User: A lone cysteine sits among the strand residues of this site on a PqqD family protein from unclassified Acidobacteriota. What does a nanobody need to fit around it?

Target: MTLGNNTIWMISPDVRSTYTEDGAVLLDIKKGVCYGLNPTAARVWGTIEGNSQGLTLESIVNAMERHFPVPRQQLAGDTAECLQKLLHMGLIQLNGHSRSSDAPPGGS

Starting nanobody: EVQLVESGGGQVETGGSLRLSCQASGSFSGAYFQAWFRQRPGKEREFVATIDVSRGKITYGSSVKGRFTISRDNAKSTVYLQMNSLKPEDTAVYYCYAGTFRSNSWGQGTQVTVSS

Predicted starting complex, target first:
Amino acid sequence: MTLGNNTIWMISPDVRSTYTEDGAVLLDIKKGVCYGLNPTAARVWGTIEGNSQGLTLESIVNAMERHFPVPRQQLAGDTAECLQKLLHMGLIQLNGHSRSSDAPPGGS
Amino acid sequence: EVQLVESGGGQVETGGSLRLSCQASGSFSGAYFQAWFRQRPGKEREFVATIDVSRGKITYGSSVKGRFTISRDNAKSTVYLQMNSLKPEDTAVYYCYAGTFRSNSWGQGTQVTVSS
Repeated sequence: MTLGNNTIWMISPDVRSTYTEDGAVLLDIKKGVCYGLNPTAARVWGTIEGNSQGLTLESIVNAMERHFPVPRQQLAGDTAECLQKLLHMGLIQLNGHSRSSDAPPGGS
Repeated sequence: EVQLVESGGGQVETGGSLRLSCQASGSFSGAYFQAWFRQRPGKEREFVATIDVSRGKITYGSSVKGRFTISRDNAKSTVYLQMNSLKPEDTAVYYCYAGTFRSNSWGQGTQVTVSS
């Protein structure tokens, strides 16, 4: 399952990107590694990069819908899978913004 | 696959300058980033500078910004690092790097030593 709908996805500050006709190329300046993105992943990347404060899954899926003639439910699943892969590779990160700070008092 | 060879390293006094060169064997066709990294004695490798080959966008590491300049000569498949106002802290092995859609290529490194 994907992370919660309130999760904010952001580009890692250690990544530089350039776009090609067939996708994108990313450089992680901490690791010294380039990654190639196919056209679909490049569109996900470009959507997040264009919004420096980050985006929720819902907002990313809204942007992707204009490019893919598939049911929204399928697109949301594919987009979430793409985000998880990018996260695993360290290319995107989660904004620490999650639930409200008015949650009940707890131990710890 | 691209082979990279650095040159121009050496010993220089504090405040001096050096120019590093990195030549590719064969074509840089498909390279999207050219960069310099360095490794100081006892430290992890760190980023120095990169250029986005297709658009010319340049990024520098904070410790070298204003002192180092990356540039390239498209016709000669060569990338340069002009290093001015050198400090003892710049002593390191400098590595040339090229990133493509499919692979990452590194040079063997060239030693730069900055004496007091």

Model: The cysteine, target C34, meets the nanobody's CDR3 loop and CDR1 residue F33. CDR1 also covers target V25 and L27, CDR2 hydrogen-bonds to target T18, and the framework rests against target I29 and G32. Every structure and every shift in binding here is computed, with no measurement to confirm it. Numbering is sequential along each chain rather than by an antibody scheme, and residues are the nanobody's unless marked as the target's. Each variant is compared with the parent, the best design so far.

User: Q34 in CDR1 has no lasting contact with the target. Good or bad for binding: Q34L?

Model: Neither good nor bad, by prediction, so the parent stays. Leucine makes no lasting contact either, which probably explains the tie.

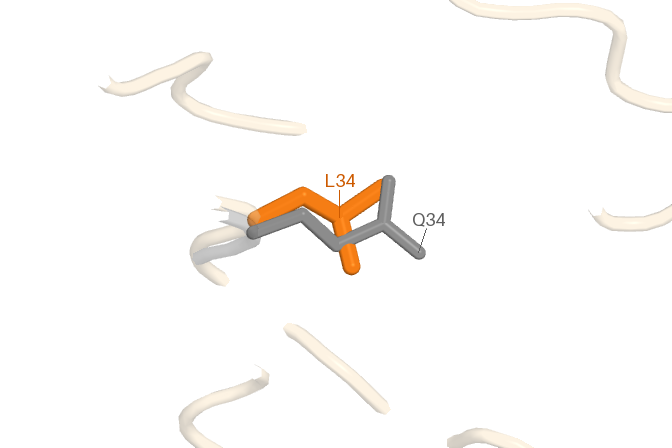
Q34L, with the old side chain gray and the new one orange; target residues, blue in other close-ups, are too distant to appear. Each close-up shows one of several predicted models, with close polar atoms joined by dashes; a bond that most other predictions lack is treated as absent in the text.

User: F101 in CDR3 lies against target V25, G36 and L37. Would the F101L variant outcompete the parent?

Model: No, it is predicted to lose and is dropped. Leucine keeps only target V25, suggesting that it covers this patch less well than the ring.

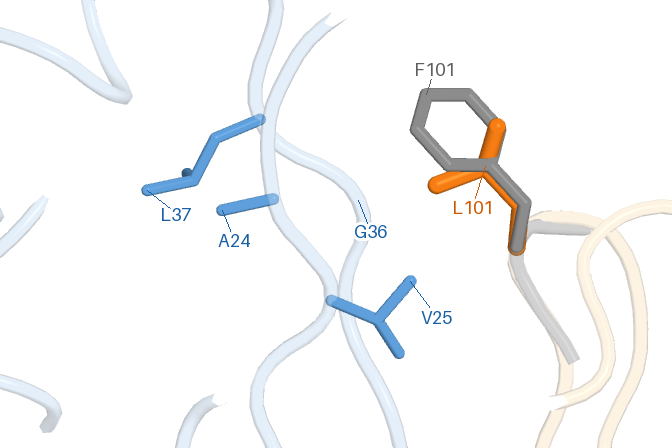
F101L near target A24, V25, G36 and L37, with the parent laid onto the new pose.

User: D52 in CDR2 hydrogen-bonds to target T18. In CDR3, Y97 touches target L27, G32 and C34, and F101 covers its patch. Would D52Y, Y97I and F101I together disrupt binding?

Model: Yes, predicted binding is severely disrupted, and the parent stays. No reliable pose emerges, and the loss cannot be assigned to any one substitution.

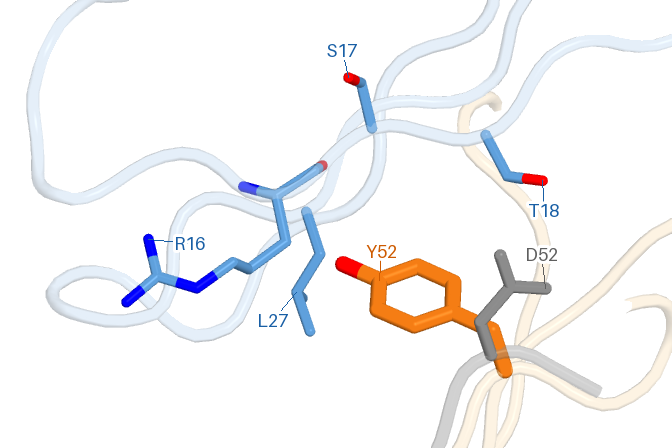
D52Y laid onto the parent's pose, near target R16, S17, T18 and L27.

User: With F101 still against target V25, G36 and L37, does F101P help or hurt?

Model: It helps predicted binding, and this variant becomes the parent. Proline keeps target V25 and G36 and trades L37 for Y35. Elsewhere, T59 gains target R16, while T50 eases off target L27 and Y97 loses its hydrogen bond to the target C34 backbone. Since leucine does worse, smaller size alone is an unlikely reason; proline's rigid ring may shape the loop to suit the strand.

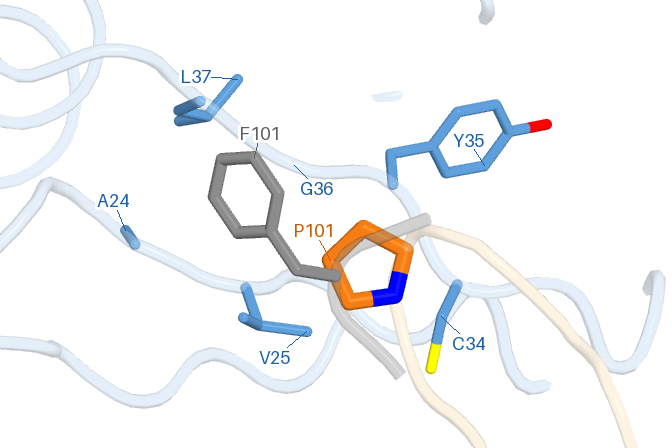
F101P beside target A24, V25, C34, Y35, G36 and L37.

User: D52 now rests against target T18. Is it correct to say that the D52Y variant outperforms the parent?

Model: No, it is predicted to underperform by a wide margin and is discarded. Tyrosine only grazes target T18, perhaps because its ring cannot fit where the short aspartate sits.

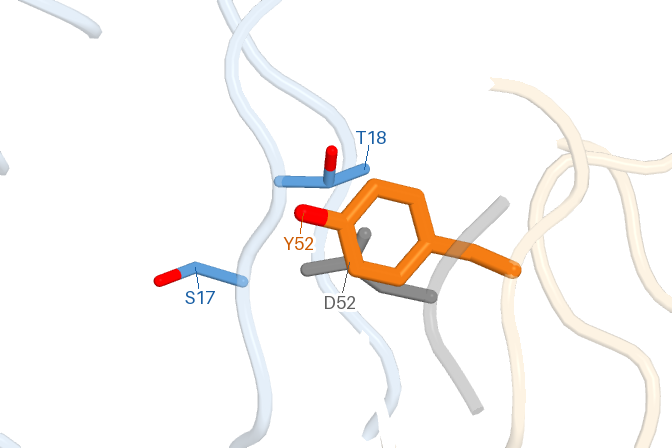
D52Y beside target S17 and T18.

User: Y32 in CDR1 touches target T18, T20 and V25, D52 touches target T18, and G99 in CDR3 grazes target C34. Rate Y32D with D52W and G99I: helps, hurts, or neutral?

Model: Hurts, heavily, in the prediction, so the parent stays. The variant cannot be placed with confidence. Bulk at 52 is a suspect, given D52Y, but either other substitution could contribute.

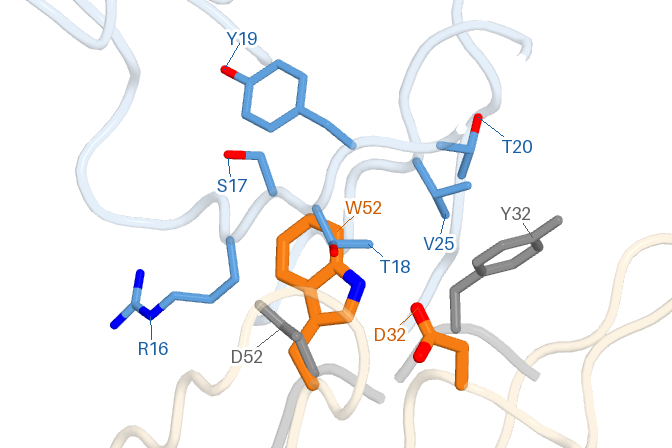
D52W and Y32D laid onto the parent's pose, near target R16 to T20 and V25.

User: Y32 and D52 share target T18, while F33 spans target R16 to T18 and V25 to L27. Good or bad for binding: Y32F, F33P and D52G together?

Model: Very bad, as modelled, and none is kept. There is no dependable pose. Losing the broadly engaged F33 ring is a plausible cause, though this variant does not isolate it.

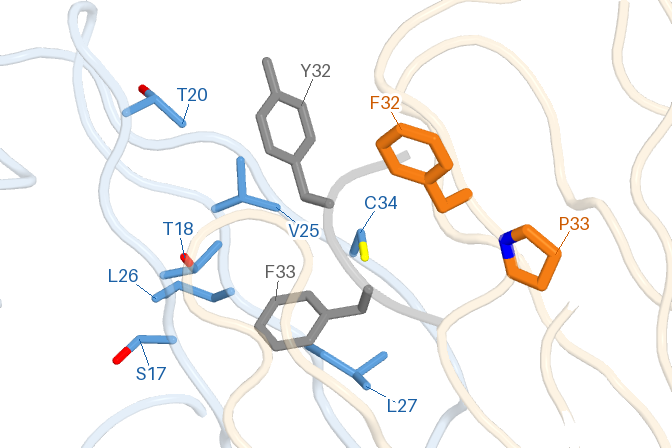
F33P and Y32F laid onto the parent's pose, near target T18, T20, V25, L27 and C34.

User: T100 in CDR3 only brushes target C34. Would the T100E variant outcompete the parent?

Model: Plausibly not; they look evenly matched in the prediction, and the parent stays. Glutamate brushes the same cysteine, so its charge probably lies outside the packed interface.

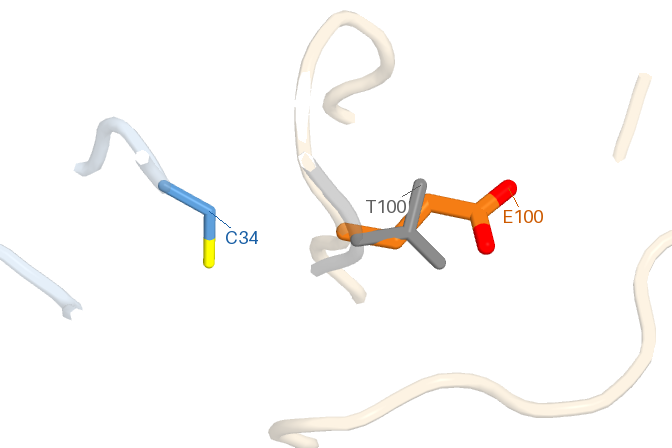
T100E beside target C34.

User: S54 in CDR2 hydrogen-bonds to target T18. Would S54Y disrupt binding?

Model: No, modelled binding looks undisturbed, though the substitution is not adopted. Tyrosine gives up the hydrogen bond and leans on target Y19 and T20, which may compensate.

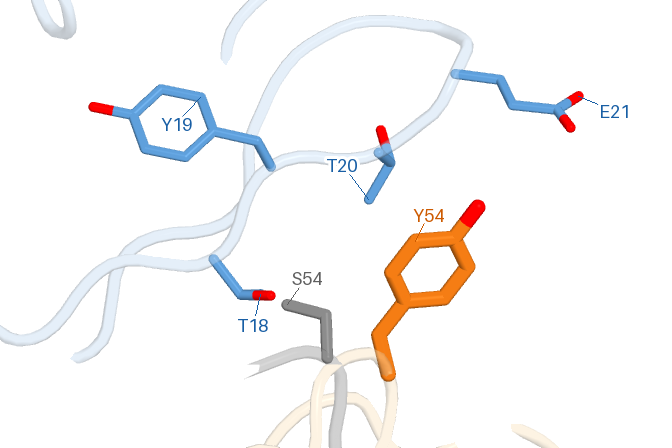
S54Y beside target T18, Y19, T20 and E21.

User: F33 bridges the target strands carrying R16 to T18 and V25 to L27. Does F33E help or hurt?

Model: It hurts predicted binding greatly and is rejected. No trustworthy pose remains. A charged carboxylate is probably a poor replacement for a nonpolar ring against valine and leucine, where it would have to shed water.

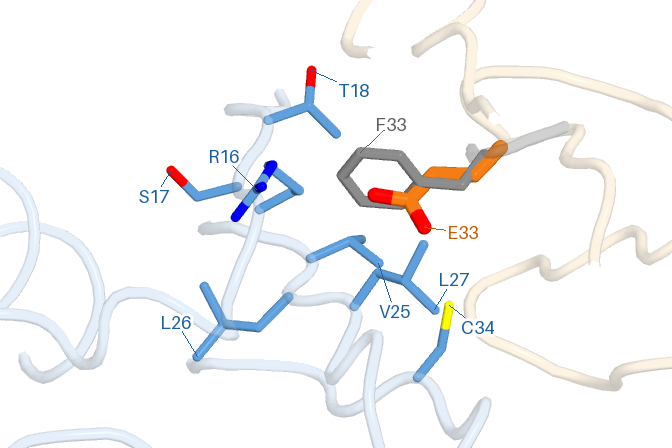
F33E laid onto the parent's pose, near target R16 to T18, V25 to L27 and C34.

User: Y97 lies against target L27, G32 and C34. Is it correct to say that the Y97V variant outperforms the parent?

Model: No, its computed binding falls far short, and the parent stays. Valine makes no lasting contact, and D52, T59 and P101 lose target T18, R16 and Y35, respectively. T50 gains target L27 and N104 gains target V33 and C34, apparently without making up the loss. Tyrosine's reach may help seat the whole nanobody.

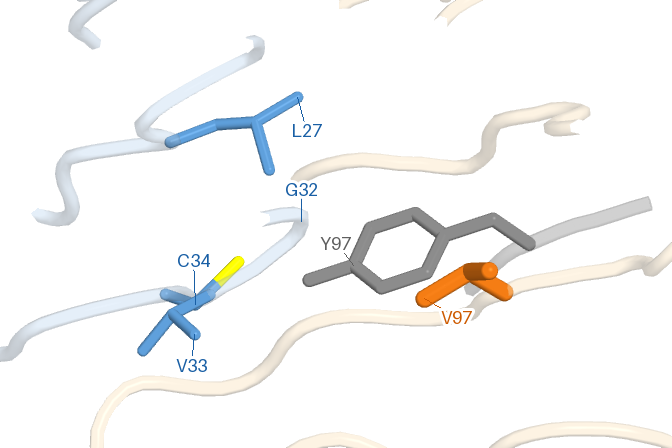
Y97V beside target L27, G32, V33 and C34.

User: In CDR2, T50 grazes target R16 and L27, and R55 grazes target T18 and Y19. N104 in CDR3 hydrogen-bonds to the target C34 backbone. Rate T50Y with R55F and N104L: helps, hurts, or neutral?

Model: Hurts, with a large predicted loss, so none is kept. Y50 presses on target R16 and L27 and hydrogen-bonds to target T18 and the S17 backbone. F55 brushes target Y19, L104 meets target C34, and F37 gains target L27. However, F33 loses target R16, S17 and T18. The new tyrosine may crowd it away, though the three substitutions are not separated.

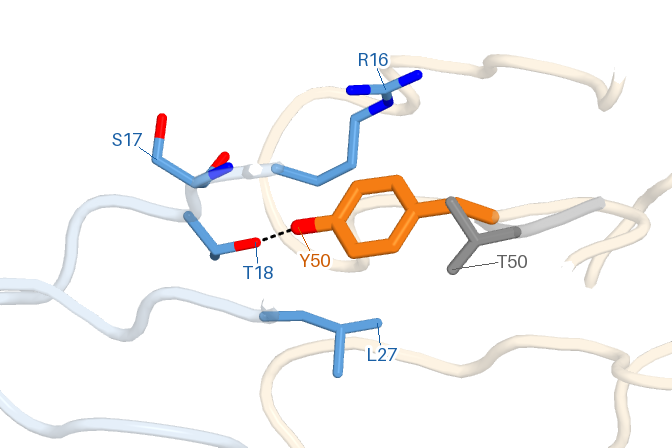
T50Y beside target R16, S17, T18 and L27.

User: D52 touches target T18, G99 skims target C34, and P101 covers target V25, Y35 and G36. Good or bad for binding: D52E, G99L and P101D together?

Model: Bad, by a large computed margin, and the parent stays. The pose is too uncertain for contacts to explain why. Added bulk at 52 or 99 could matter, as could a charge replacing proline.

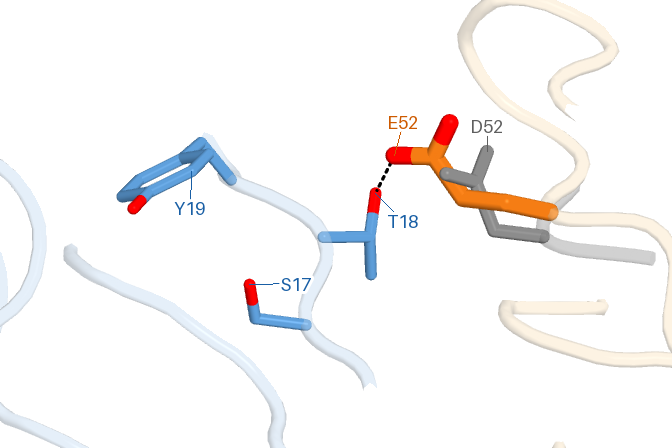
D52E beside target S17, T18 and Y19.

User: N104 hydrogen-bonds to the target C34 backbone. Would the N104T variant outcompete the parent?

Model: Plausibly not; a tie is predicted, and the parent stays. Threonine merely brushes target G32, while Y97 loses target C34 and framework W106 loses target G32. The hydrogen bond seems dispensable, but the contacts do not explain why these losses cost so little.

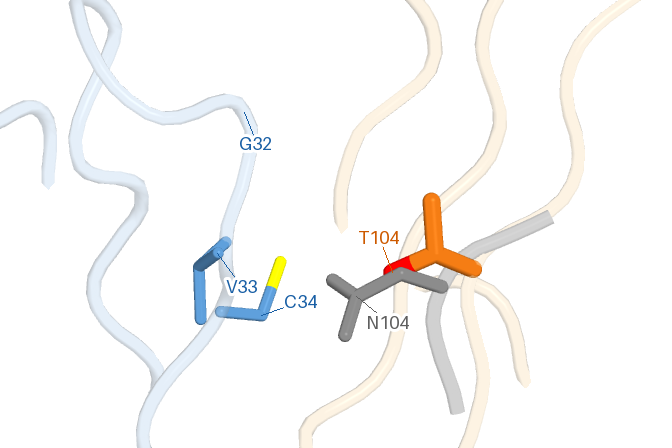
N104T beside target G32, V33 and C34.

User: Y32 rests on target T18, T20 and V25. Would Y32N disrupt binding?

Model: No, predicted binding is about the same, and Y32 is retained. Asparagine keeps only target V25, suggesting that the ring's contacts with the threonines add little.

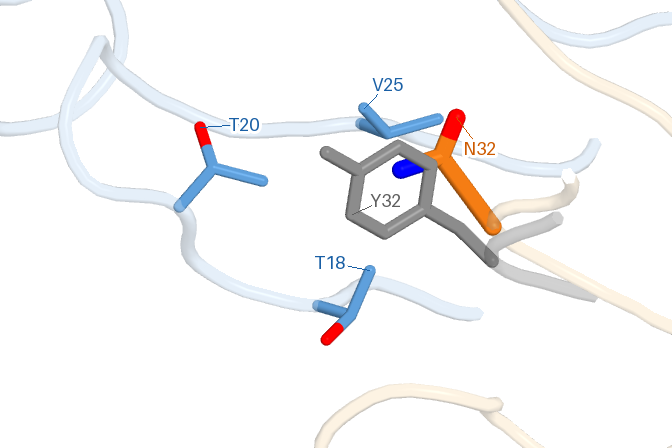
Y32N beside target T18, T20 and V25.

User: S54 hydrogen-bonds to target T18, R55 skims target T18 and Y19, and T100 skims target C34. Does combining S54I, R55Q and T100G help or hurt?

Model: It helps, as modelled, and all three pass into the new parent. I54 rests against target T18, Q55 hydrogen-bonds to it, and G100 still skims target C34. K57 gains a hydrogen bond to the target S17 backbone, while N104 loses its backbone bond and P101 loses target Y35. A closer CDR2 fit may be the reason, but no single substitution can take the credit.

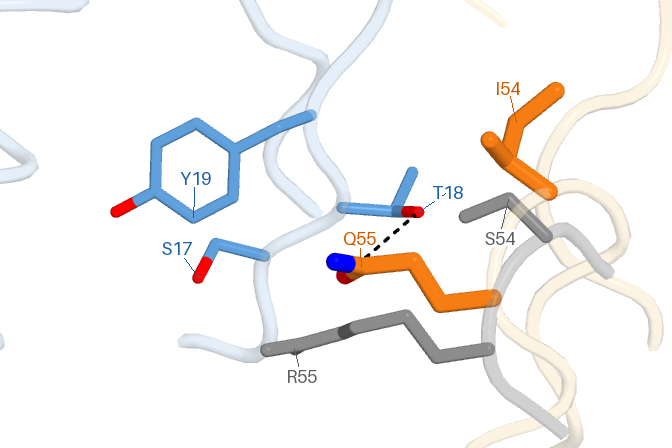
S54I and R55Q beside target S17, T18 and Y19.

User: N104 now only grazes target G32, V33 and C34. Is it correct to say that the N104Q variant outperforms the parent?

Model: No, predicted performance is on par, so the parent stays. The longer amide grazes the same residues, apparently finding no new partner.

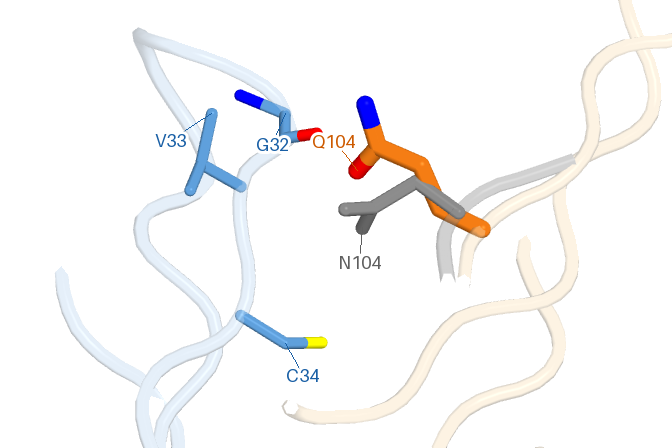
N104Q beside target G32, V33 and C34.

User: F33 still spans target R16 to T18 and V25 to L27. Rate F33Y: helps, hurts, or neutral?

Model: Hurts, severely, by prediction, and phenylalanine stays. A single added hydroxyl leaves the variant without a reliable pose. Together with F33E, this suggests a snug, nonpolar spot with no room or partner for a polar group.

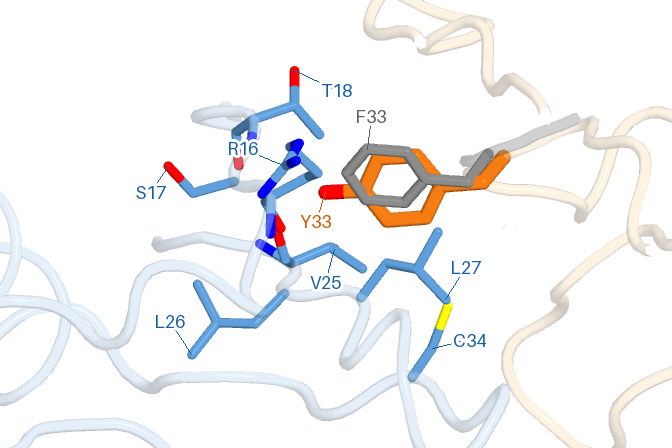
F33Y laid onto the parent's pose, near target R16 to T18, V25 to L27 and C34.

User: G100 lightly touches target C34. Good or bad for binding: G100T?

Model: Neither, in the prediction, so glycine stays. Threonine touches the cysteine just as lightly, and P101 regains target Y35. Since this reverses T100G, the earlier gain probably comes from S54I, R55Q or both.

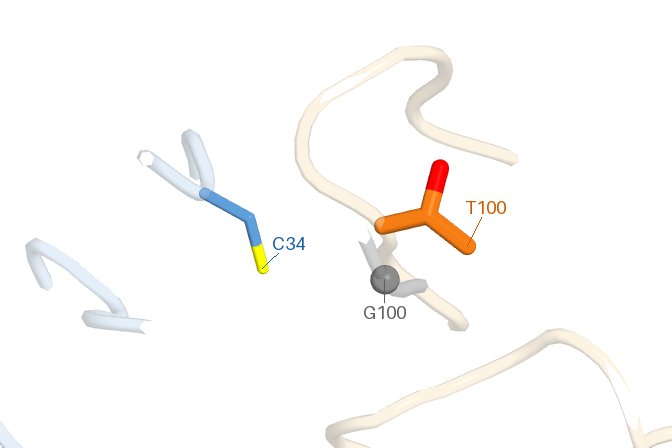
G100T beside target C34.

User: Which design comes out best overall?

Model: The one carrying S54I, R55Q, T100G and F101P. It is predicted to bind far better than the starting nanobody, and its interface is modelled with confidence.

Its sequence: EVQLVESGGGQVETGGSLRLSCQASGSFSGAYFQAWFRQRPGKEREFVATIDVIQGKITYGSSVKGRFTISRDNAKSTVYLQMNSLKPEDTAVYYCYAGGPRSNSWGQGTQVTVSS

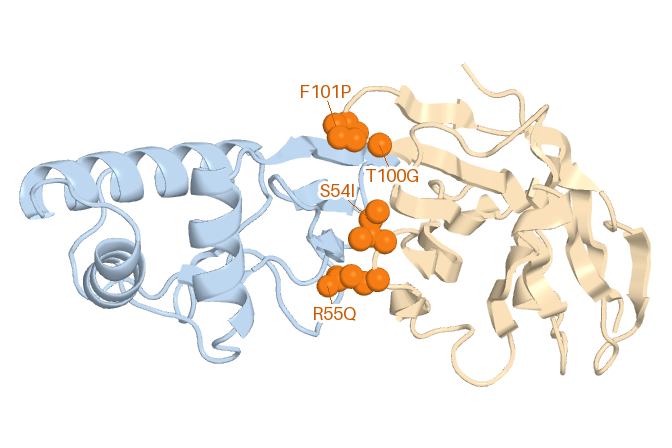
The whole final complex, with the target pale blue, the nanobody pale orange and the side chains that differ from the start as orange spheres.

User: What does this target want from a binder?

Model: The predictions favor two aromatic anchors: phenylalanine at 33, bridging the target's T18 and V25 strands, and tyrosine at 97, reaching target L27, G32 and C34. At 101, beside target V25 and G36, they prefer proline to phenylalanine, and phenylalanine to leucine.

Around target T18, whose side chain offers both a methyl and a hydroxyl, they favor a mix of packing and hydrogen bonding: a short aspartate at 52, with isoleucine at 54 and glutamine at 55 as a pair. K57 and T59 add contacts with target S17 and R16, and framework F37, R45, F47 and W106 meet the target's I29 to G32 stretch, though none of these is varied. Positions 32, 34, 100 and 104 tolerate the single substitutions tried, without predicted gain.

The predictions argue against a polar group at 33, a bulky ring at 52 and a short side chain at 97. They also suggest avoiding combinations that add new contacts while pulling F33 away from the target's T18 strand.